Engineer: A histidine sits on a strand among the tyrosines and charged side chains of this site on ADP-ribose pyrophosphatase from Bacillota.

The target sequence is: MRRDNLVQEWSAGGIIFYGERVLVLSNHRGDTVFPKGHLEVGETPEQAALREVEEEAGIRPEIVSPLGTTEYEFYLPVDRTRRHKTVHWYLMKARDAVVKCDGYEIRSGRYISVTEALRLLTYDLDREKLNMAQEVWLRNRNIN

The starting minibinder, of 63 residues, is: MKVFRFRFDLAKKKRTYRAMKRQAIEAVGGDPAADAYPSLVEEDGKLYVDLIVVIDPPRRDYR

Predicted complex (target, then binder):
């Protein structure tokens, strides 16, 4: 029983490249985002990221490397709780450009240039992670 | 903005967060833009998931 009203939330997601392009999704709220969602019981963050990417975008990419976490807090007035959310991010490589969204939470998905994604992404935290992802992607492609 | 609260008894039926969220949103009209906020709650030795569903929020932060 907690008395400080702090609730932990755990999610995982992927930043997926196909060549020079990165996958972005549009949800029914009009946000441009990366695929992510809450961990299920018994999942590792890697398992959750791959599952969420498949559920939301219909693709089965390979994980290239972890990209660390995004952590933030917000207050939920309707519940009078503080929420601490941790998102585990993974850099991923797609085999092709085919995307098939779930049609329920996600309206559409497409591969666009990183420059365009930086402009279109709804959230600063996603832009920050994309910049990190591109740096890692370019280094890993030069090695492999 | 409309707010709905659900409680799922994990001892009765084991189910995923995704399933609980979908069930809760469908129960209030199936709005694909609805937000859902889970909490794991223990009361009297029993585990529950409390789920808050919010429809038509006035604005959205990164959540």
């Amino acid at each position: 029983m907690r008395r400080d009203n702090l609730v932990q939330e755990w999610s995982a997601g992927g930043i997926i490249f196909y060549g020079e392009r990165v996958l972005v999704l549009s949800n029914h709220r009009g946000d441009t985002v990366f695929p992510k969602g809450h961990l299920e019981v018994g999942e590792t963050p890697e398992q959750a990221a791959l599952r969420e990417v498949e559920e939301e975008a219909g693709i089965r990419p390979e994980i290239v490397s972890p990209l660390g976490t995004t952590e933030y807090e917000f207050y939920l007035p309707v519940d009078r709780t503080r929420r601490h959310k941790t998102v585990h991010w993974y850099l991923m490589k797609a085999r092709d450009a085919v995307v098939k969204c779930d049609g329920y939470e996600i309206r559409s998905g497409r591969y666009i240039s990183v420059t365009e994604a930086l402009r279109l992404l709804t959230y600063d935290l996603d832009r920050e992670k994309l910049n990190m992802a591109q740096e890692v992607w370019l280094r890993n492609r030069n090695i492999n | 903005m409309k707010v709905f609260r659900f409680r799922f008894d994990l001892a009765k039926k084991k189910r995923t967060y995704r399933a609980m969220k979908r069930q809760a949103i469908e129960a209030v009209g199936g709005d694909p833009a609805a937000d859902a906020y889970p909490s794991l709650v223990e009361e009297d030795g029993k585990l529950y998931v409390d789920l808050i569903v919010v429809i038509d929020p006035p604005r959205r932060d990164y959540r």

Analyst: That histidine is target H38. Every structure and every change in binding discussed here is computed, not measured.

Engineer: Round 1 changes the binder: R to D at position 18, P to N at 32 and P to K at 38. R18 forms salt bridges with target E55 and D102, P32 rests on target H28 and Y104, and P38 on target H38. Weaker or stronger?

Analyst: Weaker, in the prediction. D18 puts a negative charge beside target E55, and both prolines' packing largely goes. Trading attraction for repulsion probably hurts, though no substitution is isolated.

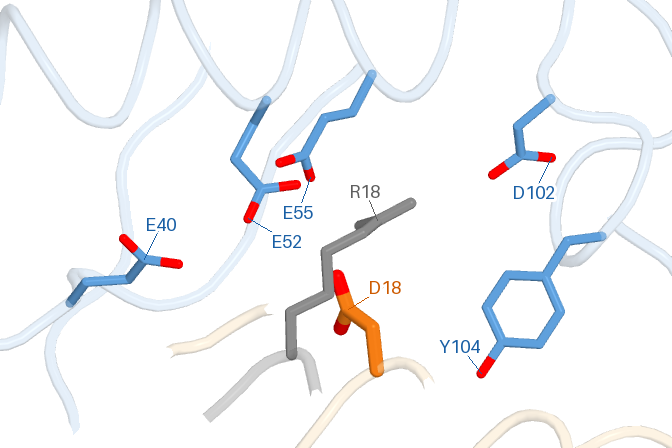
R to D at position 18, with the old side chain gray, the new orange, and target residues including E40, E55 and D102 blue. Each close-up shows one of several predicted models, with close polar atoms joined by dashes; only those that persist from model to model count as bonds in the text.

Engineer: Round 2 has Y to W at position 17, P to F at 32 and S to F at 39. Y17 lies against target H38, P32 against target H28 and Y104, and S39 hydrogen-bonds to target R83. Is the binder likely to be stickier?

Analyst: No, it is predicted to be less sticky. W17 reaches target L39, E40 and V41, but F32 finds no steady partner, and F39 exchanges its hydrogen bond for contact with target V7. The added bulk may not repay those losses.

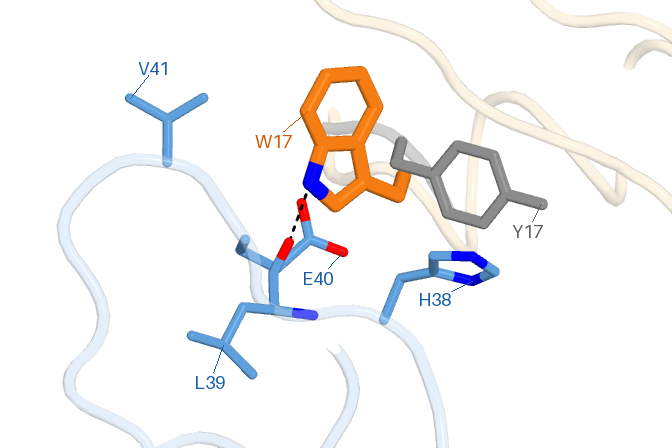
Y to W at position 17, with target H38, L39, E40 and V41.

Engineer: Round 3 has A to R at position 33, A to G at 34 and P to S at 38. Both alanines sit by target R29, and P38 meets target H38. True or false: binding weakens.

Analyst: True, as modelled. R33 shifts to target H28, G34 has no stable contact, and S38 keeps the backbone bond to target R83 but leaves H38. Glycine and serine may loosen this strand.

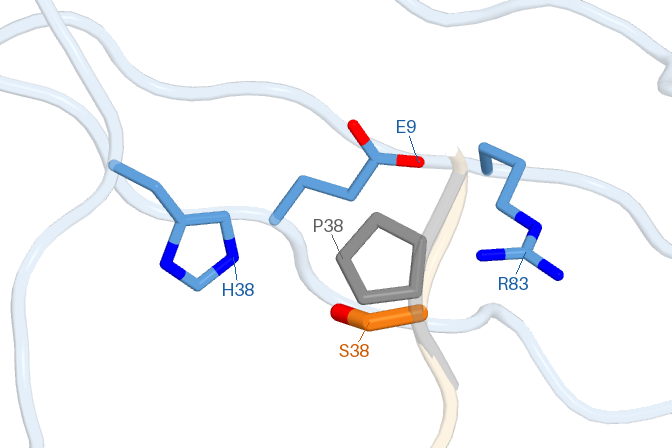
P to S at position 38, with target E9, H38 and R83.

Engineer: Round 4, still from the starting design, has K to M at position 13, K to T at 14 and P to Y at 32. Only the proline has steady partners, target H28 and Y104. Does this tend to improve or spoil binding?

Analyst: It improves predicted binding, and all three substitutions enter the running best. M13 and binder L10 settle against target V41, T14 stays free, and Y32 only grazes the proline's partners. A small hydrophobic patch around V41 may explain the gain.

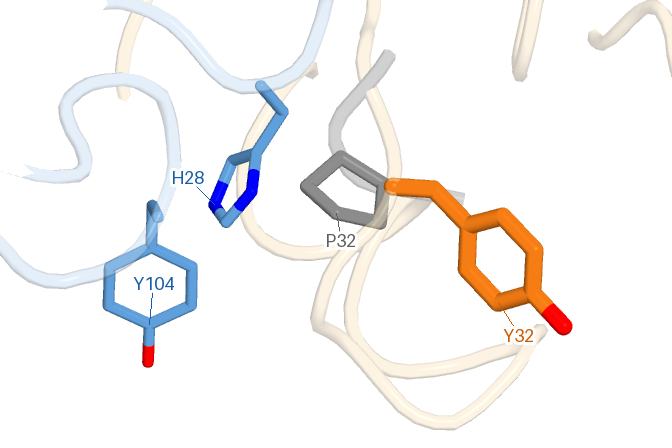
P to Y at position 32, with target H28 and Y104.

Engineer: Round 5 has E to N at position 26, D to E at 35 and Y to F at 37. E26 hydrogen-bonds to target Y104, D35 pairs with target R29, and Y37 lies on target F74 and L76. Weaker or stronger than the running best?

Analyst: Computed to be weaker. E35 and F37 keep those partners, while N26 loses the hydrogen bond. That loss may contribute, but the conservative changes cannot be cleared.

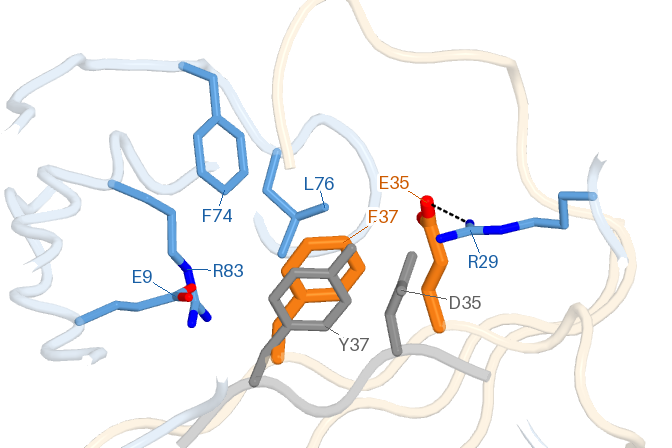
Y to F at position 37 and D to E at 35, with target R29, F74 and L76.

Engineer: Round 6 has E to I at position 26, I to L at 52 and Y to R at 62. E26 bonds to target Y104, and I52 touches target V78 and D79. Y62 nestles among target K36, Y72, Y123 and L125, hydrogen-bonding to D126. Likely stickier?

Analyst: No, predicted to be far less sticky. The binder has no reliable placement, so new contacts cannot be read. Removing the well-surrounded tyrosine is a plausible cause.

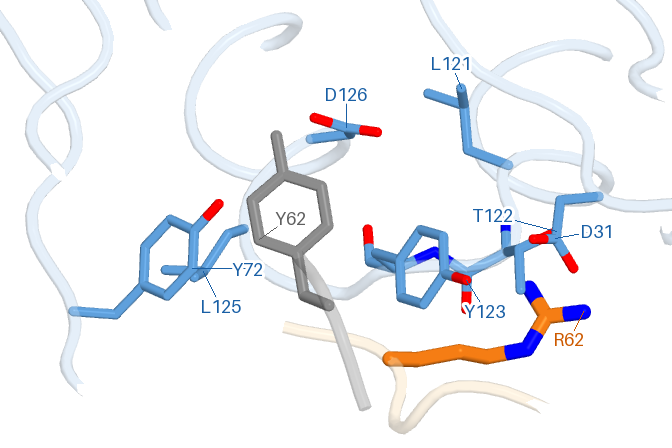
Y to R at position 62, the variant laid onto the earlier pose, with target Y72, Y123, L125 and D126.

Engineer: Round 7 is just A to I at position 36, where alanine brushes target H38. True or false: this makes a weaker binder.

Analyst: True, in the prediction. I36 gains no lasting contact, while packing fades between binder L10 and target V41, and binder K21 and target E105. The larger side chain may shift how this design sits.

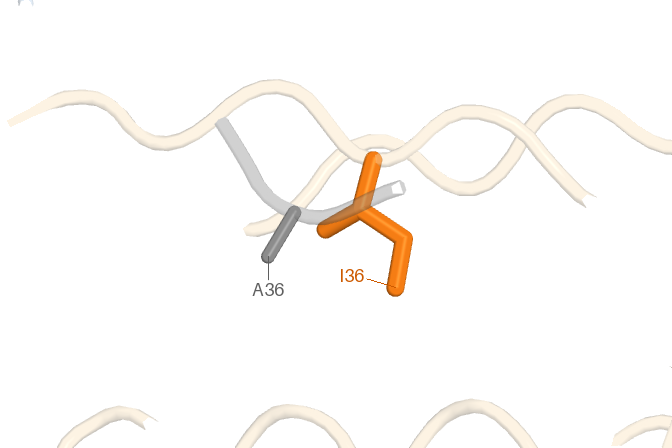
A to I at position 36, with no target residue close enough to draw.

Engineer: Round 8 has Y to P at position 17, Y to F at 62 and R to K at 63. Y17 holds target E40, Y62 occupies its pocket by target D126, and R63 touches target F74 and hydrogen-bonds to Y72, Y75 and K85. Is binding improved or spoiled?

Analyst: The prediction has it spoiled. P17 loses contact, F62 keeps only target Y72, and K63 skims target L125. Proline lacks a backbone NH and phenylalanine a hydroxyl, so missing hydrogen bonds are a likely factor.

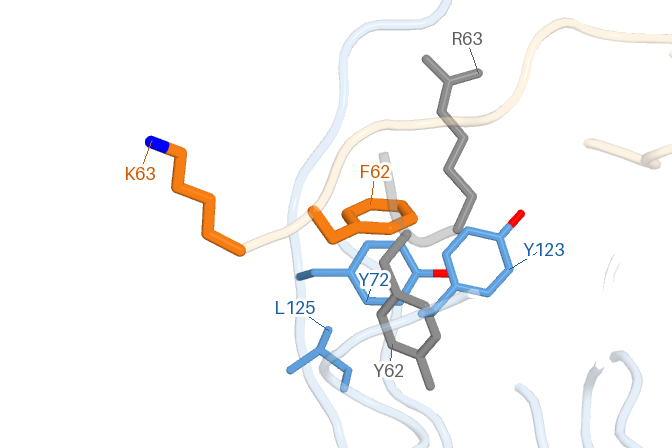
Y to F at position 62 and R to K at 63, the old binder laid onto the new pose, with target Y72, Y123 and L125.

Engineer: Round 9 has D to F at position 31, Y to Q at 62 and R to K at 63. Binder D31 grazes target H28 and G103, while Y62 and R63 grip the region around target Y72. Weaker or stronger?

Analyst: Far weaker, as computed. F31 finds target Y104, but Q62 keeps only target Y72 and Y123, and K63 hardly makes contact. Again the binder's tail seems to lose its hold.

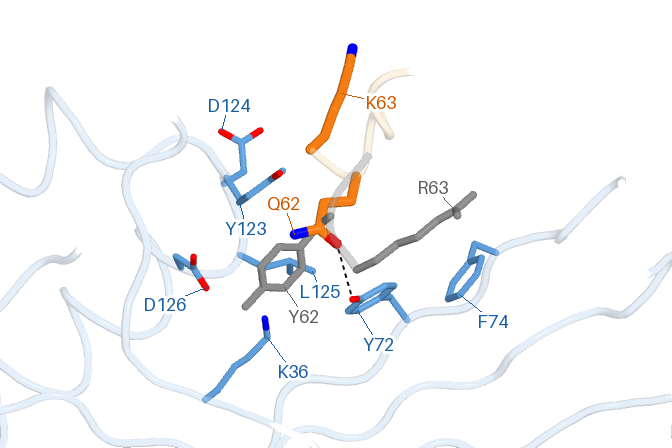
Y to Q at position 62 and R to K at 63, with target Y72, F74, Y123 and D126.

Engineer: Round 10 is F to E at position 8, a strand residue with no steady target partner. Is that likely to make the binder stickier?

Analyst: Yes, predicted stickier, so E8 joins the running best. It has no partner either, although binder Y17, I25 and P38 gain contact with target L39, E105 and E9, respectively. The effect looks indirect, and the contacts do not establish its cause.

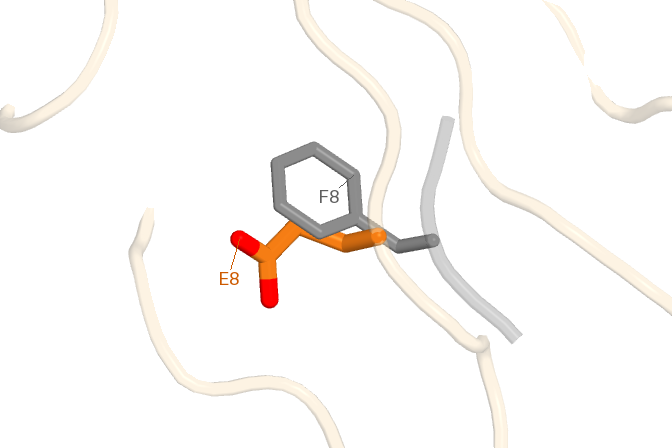
F to E at position 8, with no target residue close enough to draw.

Engineer: Round 11 is Y to A at position 32, where the ring lightly touches target H28 and Y104. True or false: binding weakens.

Analyst: False; predicted binding barely shifts, and the running best keeps Y32. A32 brushes the same residues and target E105, suggesting that the ring contributes little in this design.

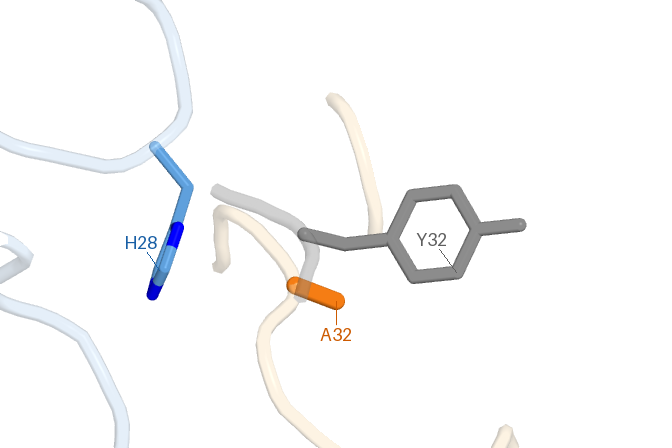
Y to A at position 32, with target H28.

Engineer: Round 12 has M to K at position 13, T to P at 16 and D to G at 31. M13 skims target V41, T16 rests on target E40, and binder D31 grazes target H28. Do these improve or spoil binding?

Analyst: They are expected to spoil it. K13 has no stable partner, P16 and G31 make only glancing contacts, and binder Y17 leaves target L39. The loop before the helix may fit less well.

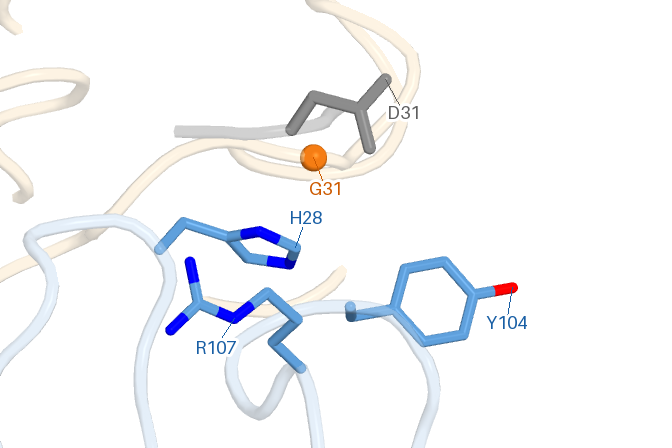
D to G at position 31, with target H28, Y104 and R107.

Engineer: Round 13 has R to K at position 22, Y to V at 32 and P to K at 38. R22 lies on target Y104, Y32 brushes target H28 and Y104, and P38 meets target E9 and H38. Weaker or stronger?

Analyst: Modelled as weaker. K22 and V32 keep similar contacts, while K38 leaves target E9, retains H38 and bonds to the L39 backbone. The contacts explain little, but every variant replacing P38 fares worse, so its rigidity may matter.

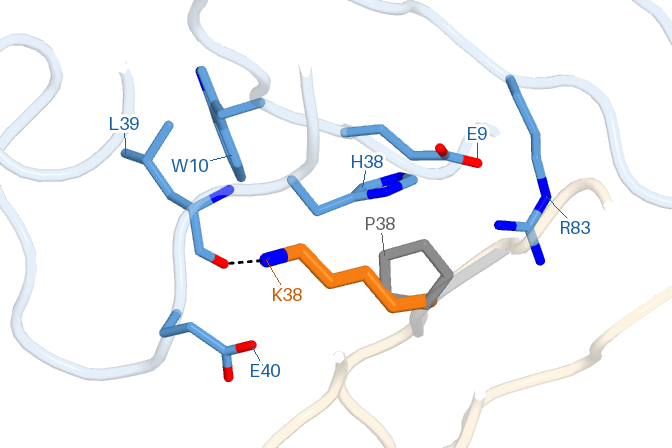
P to K at position 38, with target E9, H38, L39 and R83.

Engineer: Round 14 has R to K at position 22, A to R at 33 and R to K at 59. R22 touches target Y104, A33 and R59 touch target R29, and R59 also pairs with target D31. Likely stickier?

Analyst: No, predicted to be about unchanged, so none is kept. K22 loses its contact and K59 the salt bridge, while R33 lies against target H28 and R29 despite the like charge. Binder R63 regains target F74 and Y75, so gains may offset losses.

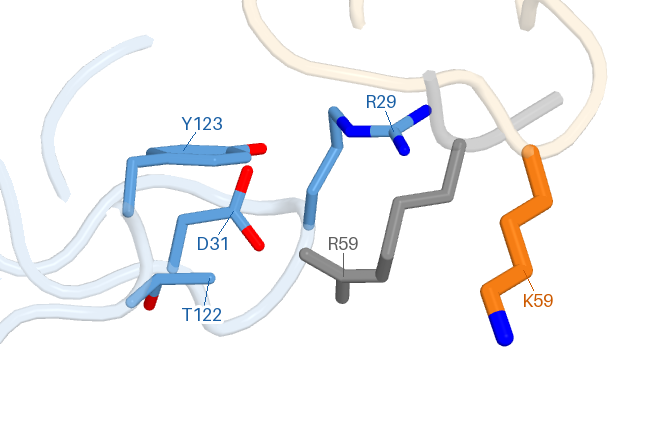
R to K at position 59, with target R29, D31 and Y123.

Engineer: Round 15 has V to N at position 28, A to I at 36 and P to D at 58. A36 grazes target H38, and the others have no steady partners. True or false: the binder gets weaker.

Analyst: False, it is predicted to be stronger and becomes the running best. I36 now presses against target H38, and binder Y32 against target H28 and Y104, while N28 and D58 stay free. Since isoleucine alone hurts in round 7, its effect probably depends on its companions or on binder E8.

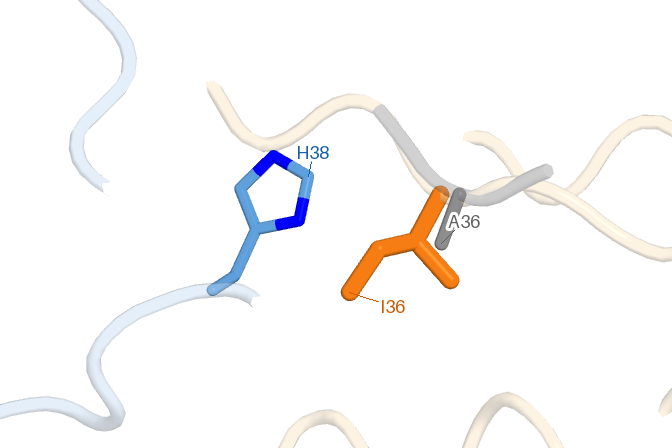
A to I at position 36, with target H38.

Engineer: Round 16 has D to Q at position 56, P to E at 57 and Y to E at 62. D56 makes a backbone hydrogen bond with target R29, P57 skims that arginine, and Y62 fills its pocket by target Y72. Does this improve or spoil binding?

Analyst: It spoils predicted binding. Q56 moves to target H28, and neither glutamate holds a contact. E62 lacks the ring and may be repelled by target D126.

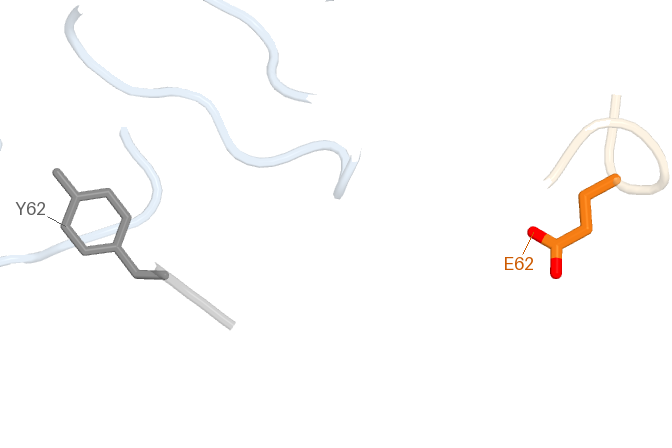
Y to E at position 62, the old binder laid onto the new pose, with no target residue close enough to draw.

Engineer: Which design is best overall?

Analyst: The one from round 15, which also carries the substitutions of rounds 4 and 10. It is predicted to bind far better than the start, with a confidently modelled interface.

Its sequence is: MKVFRFREDLAKMTRTYRAMKRQAIEANGGDYAADIYPSLVEEDGKLYVDLIVVIDPDRRDYR

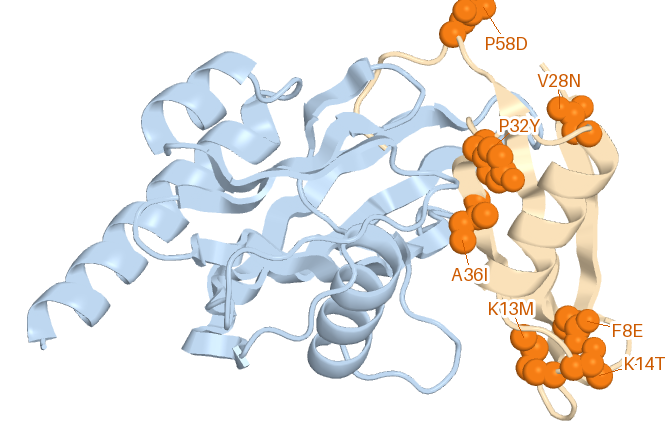
The final complex, with the target pale blue, the binder pale orange and side chains that differ from the start as orange spheres.

Engineer: What does this target want from a binder?

Analyst: The predictions favor a tyrosine at binder position 62, its ring among target Y72, Y123 and L125 with a hydrogen bond to D126, followed by arginine against target F74. They favor complementary charges: binder R18 and K21 facing target E55 and E105, and binder D35 facing target R29. In the favored design, binder I36 and P38 cover target H38, aromatic Y37 meets target F74 and L76, and small, polar S39 bonds to target R83. Binder L10 and Y17 supply nonpolar surface for target V41, and glutamate is preferred to phenylalanine at position 8, outside the interface.

The predictions argue against replacing binder Y62 or P38, placing an acid at 18, or putting proline at 16 or 17. Those warnings come from combined substitutions, so each remains an inference.